The target is a putative membrane protein from Chitinophaga, or possibly one domain of it.

Target sequence: MKNLQNFYRGLILLFILFSCNNNKSPDSVKSAKDSNAMKIRNERTIKQPTDTLALIPTKADADFLVNAASGGMMEVQLGQLAQTNSTNKRVKAFGAMMVKDHGERNEKLKALASSKNITLPIAISNRQQKIVKSLQKRKGADFDRAYIRTMVSDHKGDIKDFEKEGSKGTDPQIMAFANNNLEMLHKHLDSAYILQNVLGIYDTKKIYPPLKLTYH

Starting minibinder sequence: MKIKEIAKEYLKAIFKNIGVEVPEDKELEELVEKLEEEKPQRMKVKYIDKKGEEKEKKIYLIMTIPYDEEENPKMILVQVNEKWYFLEL

Computed backbone of the complex, before any changes:
């Protein structure tokens, strides 16, 4: 059997080198996920083999919080951008709702993550930054079309992810956070769909021919 | 014909097209009122399968009626489970 002390020292050095290499490397979301994977593995190694291991969040629970934090930051940034780049009152109001609701959720998420020793990303992902930059270039109706399409897609994904965590997660407090936010996400998606209709922002591949009316 | 009556008849046509039981006129009128208030409807609808057994499925409905600058309705737009039906007026 290999010396256990040498195994832990080798593992620690590997994690340290990986952390130092982050100066050249992947986005903030990936870095947070890697850090949490390392912390969770270390906590499971240090703790006694008792029932307390069931109280440590899984990597999946931690990744959910990381993704929720990153998504929430992007939704606040895009909602703020709607205040400057849209000329449509209803799109501006939708954006203000995103800033308020996701801003409040982000604060609760930070507190939860802190209580679980889960690192949150310091910035949105590189992919999300490209989305924000793409929308920054757009004004008026062009902005509204891209913004509302992004918000529909983003909230559909969020609902799916929150439903999964709420029903199939492991940490009861993280599951409760997911479940408690589903009503808000559905309200947001409903509002985005309404704007999609009002603004004529359709998926042309999903439009049916007009149906014939046979009575007058 | 009033826009509410046109909307009700168009909803009937949509329900027939998706193969589900068409709600009674009173229920359709209430449905049209809610949809005109931009209140999306999540509802269970009934259909009869190949064996003659009554089944249910879920649909999500949104309706909007865009108006022009003269306040004339231009069309009736109905979304059913992210698929669009529209009637130009």
């Amino acid at each position: 059997m290999k010396n256990l002390q040498n195994f832990y020292r080798g593992l620690i050095l590997l994690f340290i080198l990986f952390s130092c290499n982050n100066n050249k490397s992947p986005d903030s979301v990936k870095s947070a996920k890697d850090s949490n994977a390392m912390k969770i593995r270390n906590e499971r190694t240090i703790k006694q083999p008792t029932d307390t291991l069931a109280l440590i969040p899984t990597k999946a629970d931690a990744d959910f919080l990381v993704n929720a934090a990153s998504g929430g930051m992007m939704e606040v940034q895009l909602g703020q951008l709607a205040q400057t780049n849209s000329t449509n009152k209803r799109v501006k109001a939708f954006g203000a709702m995103m800033v308020k609701d996701h801003g409040e959720r982000n604060e609760k998420l930070k507190a939860l993550a802190s209580s679980k020793n889960i690192t949150l990303p310091i910035a949105i992902s590189n992919r999300q930054q490209k989305i924000v930059k793409s929308l920054q270039k757009r004004k008026g109706a062009d902005f509204d079309r891209a913004y509302i399409r992004t918000m529909v897609s983003d909230h559909k994904g969020d609902i799916k992810d929150f439903e999964k965590e709420g029903s199939k997660g492991t940490d009861p407090q993280i599951m409760a956070f997911a479940n408690n936010n589903l009503e808000m996400l559905h309200k947001h998606l409903d509002s985005a769909y309404i704007l999609q209709n009002v603004l004529g922002i359709y998926d042309t591949k999903k439009i049916y021919p007009p149906l014939k009316l046979t009575y007058h | 014909m009033k826009i509410k009556e046109i909307a009700k008849e168009y909803l009937k046509a949509i329900f027939k097209n998706i193969g589900v039981e068409v709600p009674e006129d009173k229920e359709l009128e209430e449905l049209v009122e809610k949809l005109e208030e931009e209140k999306p409807q999540r509802m269970k609808v009934k259909y009869i399968d190949k064996k003659g057994e009554e089944k249910e499925k879920k649909i999500y409905l949104i309706m909007t009626i865009p108006y022009d600058e003269e306040e004339n309705p231009k069309m009736i737009l109905v979304q059913v489970n992210e698929k669009w039906y529209f009637l130009e007026l």

All structures and effects on binding described here are computed predictions, not laboratory measurements.

## Step 1: W84E

The replacement W84E is predicted to diminish binding relative to the starting design, which remains the parent (the best design so far, on which each step builds). Binder W84, in strand 4, rests against target Q196, Y202, K206 and I207, hydrogen bonds to N197 and pairs its backbone with K206 and Y208. The variant cannot be placed reliably on the target, so its contacts are unknown. A shorter, negatively charged side chain may be unable to cover the same surface.

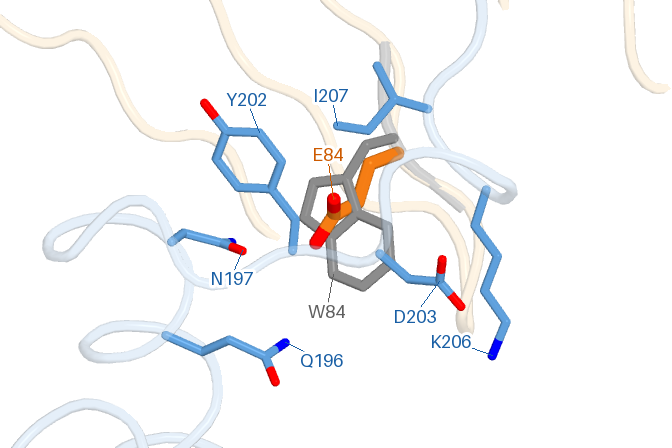
W84E is shown with the old side chain in gray, the new one in orange, and target Q196, N197, Y202, D203, K206 and I207 in blue. In every panel, a dashed line is a polar contact in that particular model; only those that persist from model to model count as bonds in the text.

## Step 2: N17A/Y85V

Together, N17A/Y85V are predicted to diminish binding, and neither is kept. In the parent, N17 in helix 1 and Y85 in strand 4 both touch target L211, and Y85 also meets target Y208. Smaller side chains could leave these hydrophobic loop residues less covered, but the variant has no dependable binding geometry and the two effects cannot be separated.

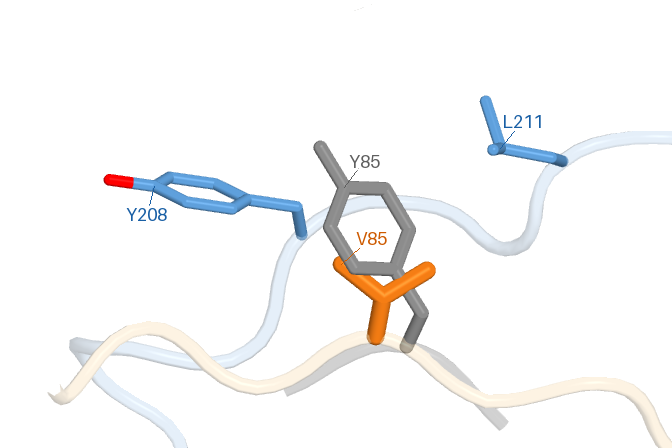
Y85V is shown with target Y208 and L211.

## Step 3: E38Y/Q79E

The pair E38Y/Q79E is predicted to diminish binding sharply, so the parent stands. Binder E38, in a loop, forms a salt bridge with target R90 and lies against I194, while binder Q79, in strand 3, hydrogen bonds to target N197. Tyrosine removes the charge needed for the bridge, and glutamate turns a neutral amide into a charged group that cannot donate a hydrogen bond. Either could be responsible, as the modelled complex is too uncertain to inspect.

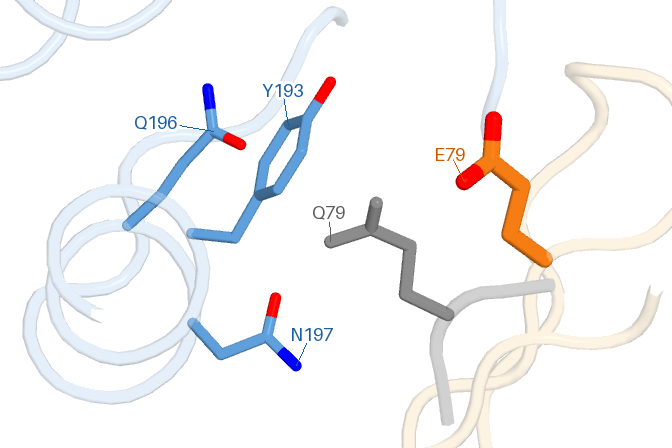
Q79E is overlaid on the parent's pose beside target Y193, Q196 and N197.

## Step 4: I14W/R42P

With I14W/R42P, predicted binding is greatly diminished, and the variant is dropped. The parent's I14, in helix 1, contacts target L211, and its R42, in strand 1, forms a salt bridge with target D190. Tryptophan may crowd the first site, while proline removes the charge at the second and generally fits poorly in strands. No trustworthy pose emerges, and neither replacement can be singled out.

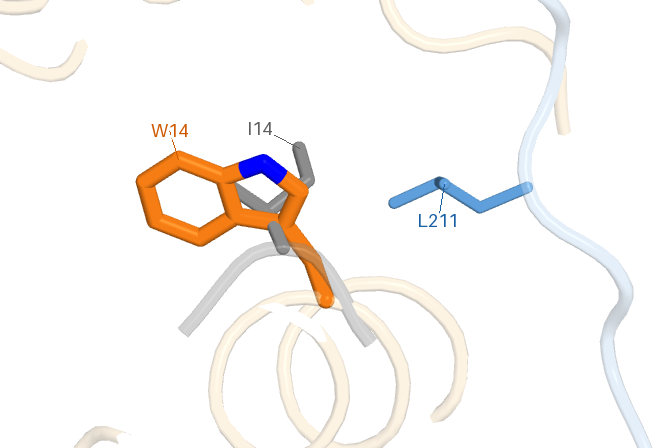
I14W is superimposed on the parent's pose next to target L211.

## Step 5: E9K

E9K is predicted to leave binding essentially unchanged and is not retained. Whether glutamate or lysine, this helix 1 residue only grazes target L213 and Y215, which may explain why reversing its charge is tolerated. Elsewhere, binder Y60 gains contact with target D190, while the salt bridge from binder E82 to target K206 and the hydrogen bond from binder K83 to target Y208 disappear.

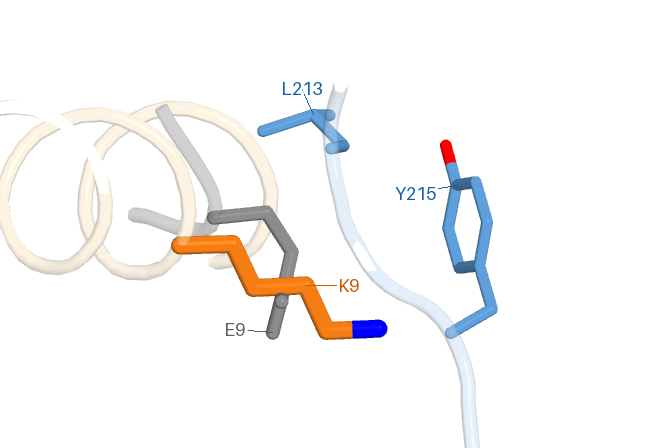
E9K is shown with target L213 and Y215.

## Step 6: F86Y

After F86Y, predicted binding stays about level, and the parent is unchanged. Binder F86, in strand 4, contacts target I207, and tyrosine extends that contact to Y208, P209 and P210. Binder K83 meanwhile loses its hydrogen bond to target Y208. Touching more of this target loop therefore does not necessarily improve a design.

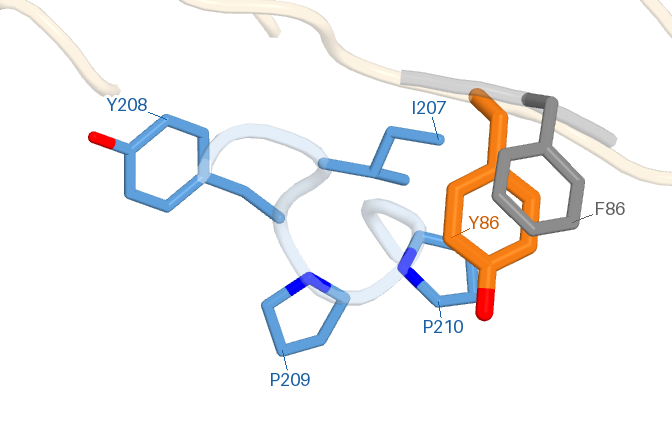
F86Y is shown with target I207, Y208, P209 and P210.

## Step 7: W84R

The replacement W84R is predicted to boost binding greatly, and the variant becomes the parent. Like tryptophan, arginine hydrogen bonds to target N197 and lies against Y202, but it also hydrogen bonds to Q196, where there was only packing. The position gives up its packing on target K206 and I207 and its backbone pairing with K206 and Y208. Binder F86 now reaches target K206, while binder E82 loses its packing on target K156 and its contacts with Y193.

Arginine plausibly suits this site because it is long enough to lie along an aromatic ring and ends in hydrogen bond donors that can serve the neighbouring amides. The glutamate of step 1 offers neither feature.

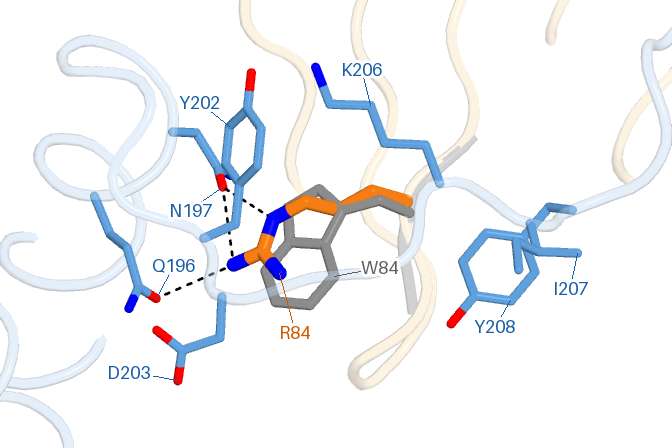
W84R is shown with target Q196, N197, Y202, D203, K206, I207 and Y208.

## Step 8: E9K/Q79R

Combining E9K/Q79R is predicted to diminish binding severely, and the W84R parent is retained. In that parent, E9 touches target Y215, and Q79 lies against target Y193 while hydrogen bonding to N197. The variant's placement is unresolved. Because E9K alone is neutral in step 5, albeit on an earlier parent, Q79R is the likelier cause, perhaps because a larger, charged side chain fits poorly against the target helix.

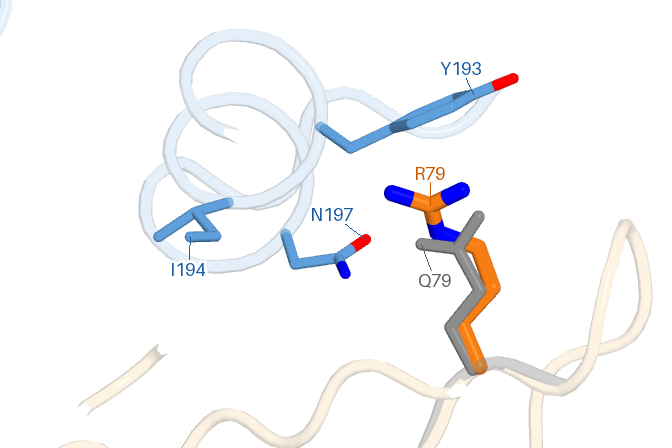
Q79R is overlaid on the parent's pose beside target Y193, I194 and N197.

## Step 9: L77V

L77V has little predicted effect on binding and is not adopted at this step. Binder L77, in strand 3, touches target N197 and Y202, whereas the shorter valine reaches only N197. Binder F86 also loses contact with target K206. The extra reach of leucine appears dispensable.

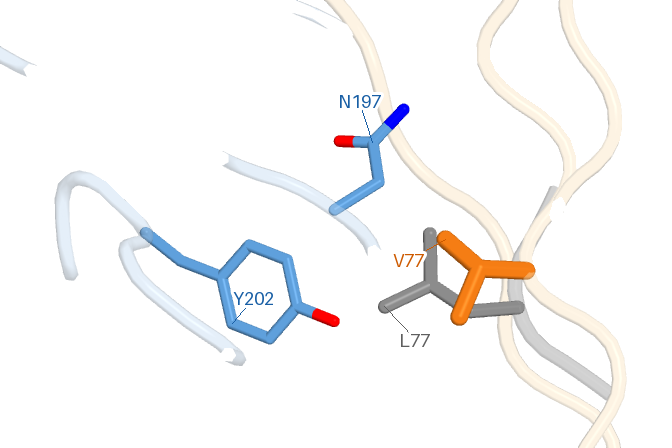
L77V is shown with target N197 and Y202.

## Step 10: E36M/L77V

The pair E36M/L77V is predicted to boost binding, and both replacements join W84R in the parent. Binder V77 again keeps target N197 and loses Y202, and binder T64, in strand 2, gains contact with target I194. Binder position 36, in helix 2, makes no persistent contact with the target as either glutamate or methionine. Comparison with step 9 points to E36M, at least in the presence of V77, but the contacts do not explain how it helps.

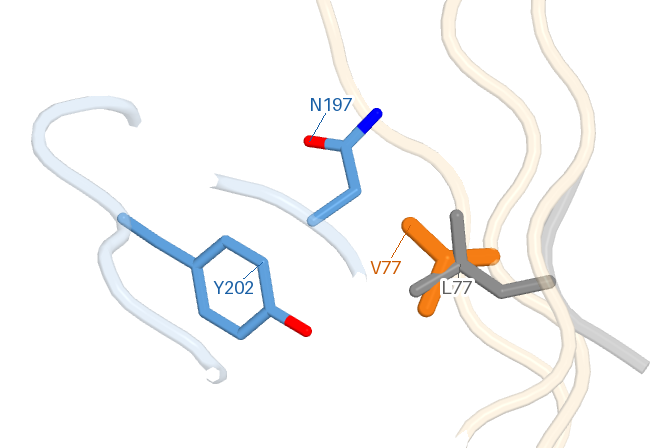
L77V, from the pair E36M/L77V, is shown with target N197 and Y202.

## Step 11: Q79S

Q79S is predicted to diminish binding greatly and is discarded. Serine preserves the hydrogen bond to target N197 but no longer lies against Y193. New contacts from binder Y10 and I14 to target L213 and L211, respectively, do not compensate, nor does backbone pairing between binder R84 and target Y208. This suggests that the hydrogen bond alone is insufficient and that glutamine's reach across the aromatic ring matters.

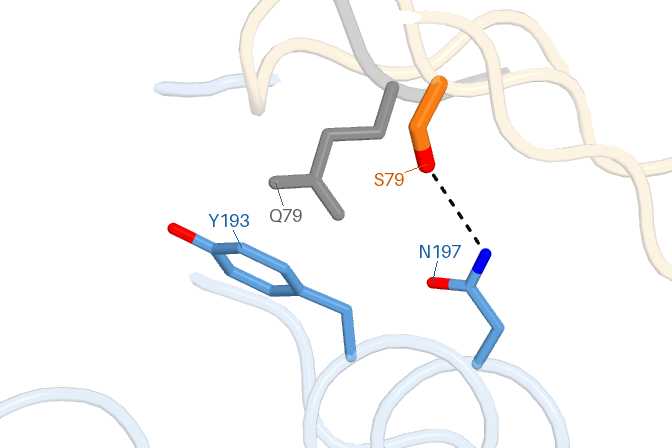
Q79S is shown with target Y193 and N197.

## Step 12: I6P

With I6P, predicted binding is much the same, so the parent stays. Binder I6, in helix 1, has no lasting target contact, whereas proline touches target Y215. Binder Y10 also gains contact with target L213, and binder Y85 with target Y208. Proline often strains a helix, which might offset these additions, although the contacts do not establish that.

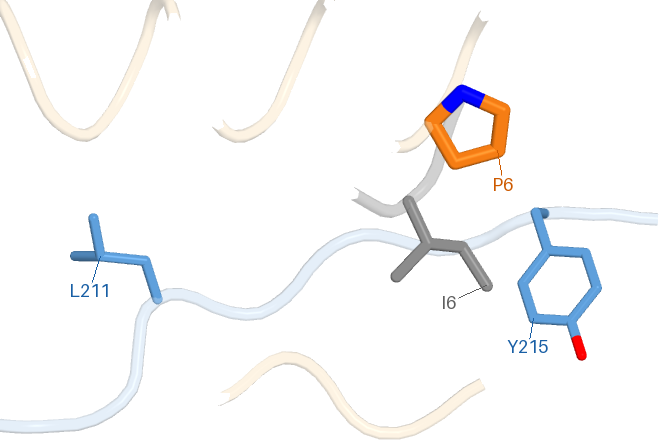
I6P is shown with target L211 and Y215.

## Step 13: E9D/E38D

Together, E9D/E38D are predicted to diminish binding and are not carried forward. Both shorten a side chain while preserving its charge. Binder E9 rests on target L213, but D9 only brushes L213 and Y215. Binder D38 still touches target I194 but lacks the salt bridge to R90, and binder I62 loses contact with target I194. Gains at binder Y10, I14 and R84 do not make up the difference. The broken bridge is a plausible cause, though E38D is not tested alone.

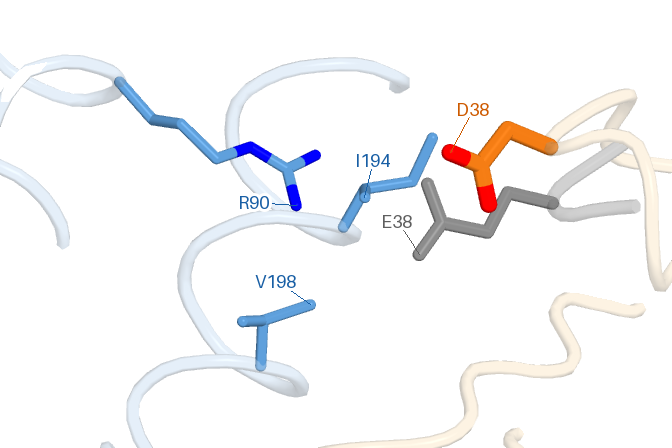
E38D is shown with target R90, I194 and V198.

## Step 14: Q79D

For Q79D, the prediction is sharply diminished binding, and the parent is kept. Like serine, aspartate holds the hydrogen bond to target N197 and loses Y193. Binder I62 and F86 also lose contact with target I194 and Y202, respectively, and binder R84 loses its hydrogen bond to target Q196. Binder E82 picks up target Y193, and binder Y85 target Y208, without rescuing the design. The site seems to need glutamine's length, and perhaps also its neutrality.

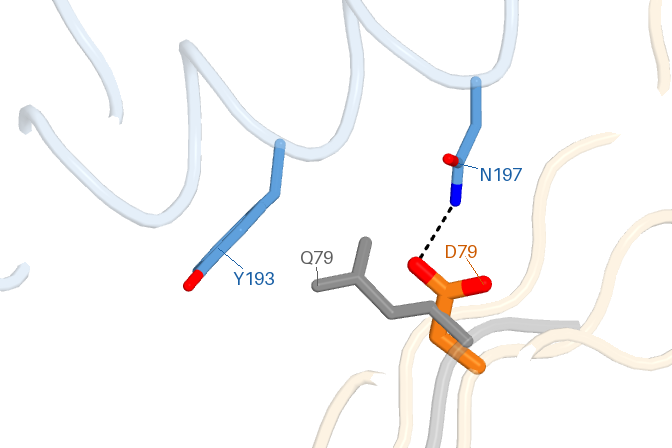
Q79D is shown with target Y193 and N197.

## Step 15: F86I

F86I is predicted to boost binding and enters the parent. Before the replacement, binder F86 contacts target Y202, K206 and Y208 and pairs its backbone with I207. Isoleucine instead sits against target Y202 and I207. Nearby, binder K83 gains contact with target K206, and binder R84 forms backbone hydrogen bonds with target K206 and Y208. A beta-branched side chain favors an extended backbone, so it may help strand 4 align with the target loop.

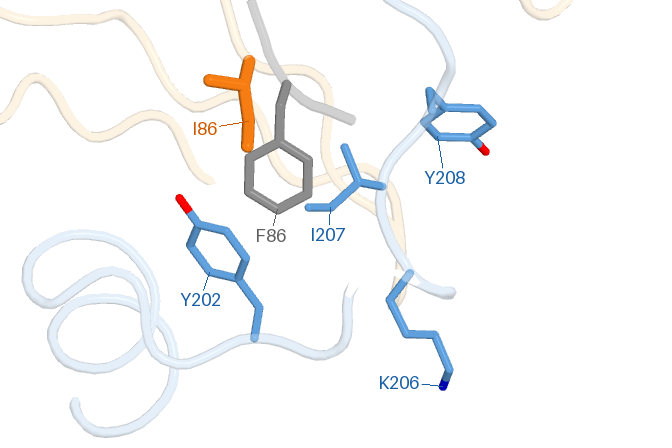
F86I is shown with target Y202, K206, I207 and Y208.

## Final design and target preferences

The best design of the series carries E36M/L77V/W84R/F86I. Its interface is modelled with confidence, and it is predicted to bind far better than the starting design.

Final sequence: MKIKEIAKEYLKAIFKNIGVEVPEDKELEELVEKLMEEKPQRMKVKYIDKKGEEKEKKIYLIMTIPYDEEENPKMIVVQVNEKRYILEL

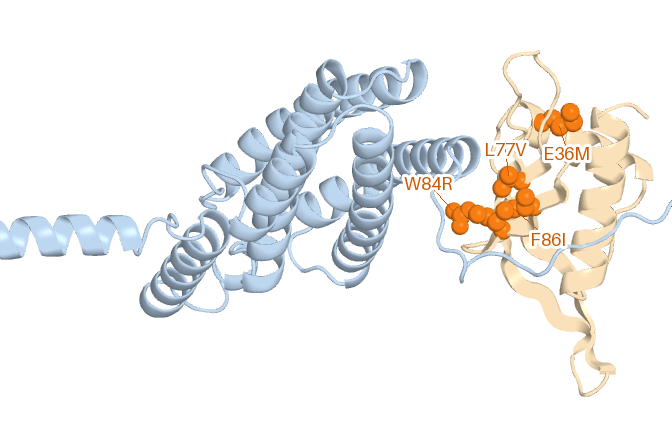
The whole final complex is shown with the target in pale blue, the binder in pale orange and the side chains that differ from the start as orange spheres.

The predictions favor a binder that engages both the target helix spanning D190 to V198 and the loop that follows it. The clearest preferences are for arginine at binder position 84, hydrogen bonding to target Q196 and N197, and glutamine at binder position 79, spanning target Y193 and N197. At binder position 86, a branched aliphatic side chain is favored over phenylalanine. Valine suffices at 77, and methionine at 36 appears helpful alongside it despite lacking a steady target contact.

Around this core, the favored design keeps salt bridges from binder E38, R42 and E82 to target R90, D190 and the K156/K206 pair, respectively. Binder Y60, I62 and T64 line the target helix, and binder Y10, I14, N17 and Y85 cover target L211. None of these positions is varied alone, so their individual importance is less certain.

The predictions argue against shortening or charging binder residue 79 and against glutamate at 84. More tentatively, they disfavor breaking the salt bridges at binder positions 38 and 42 or trimming the side chains that surround target L211.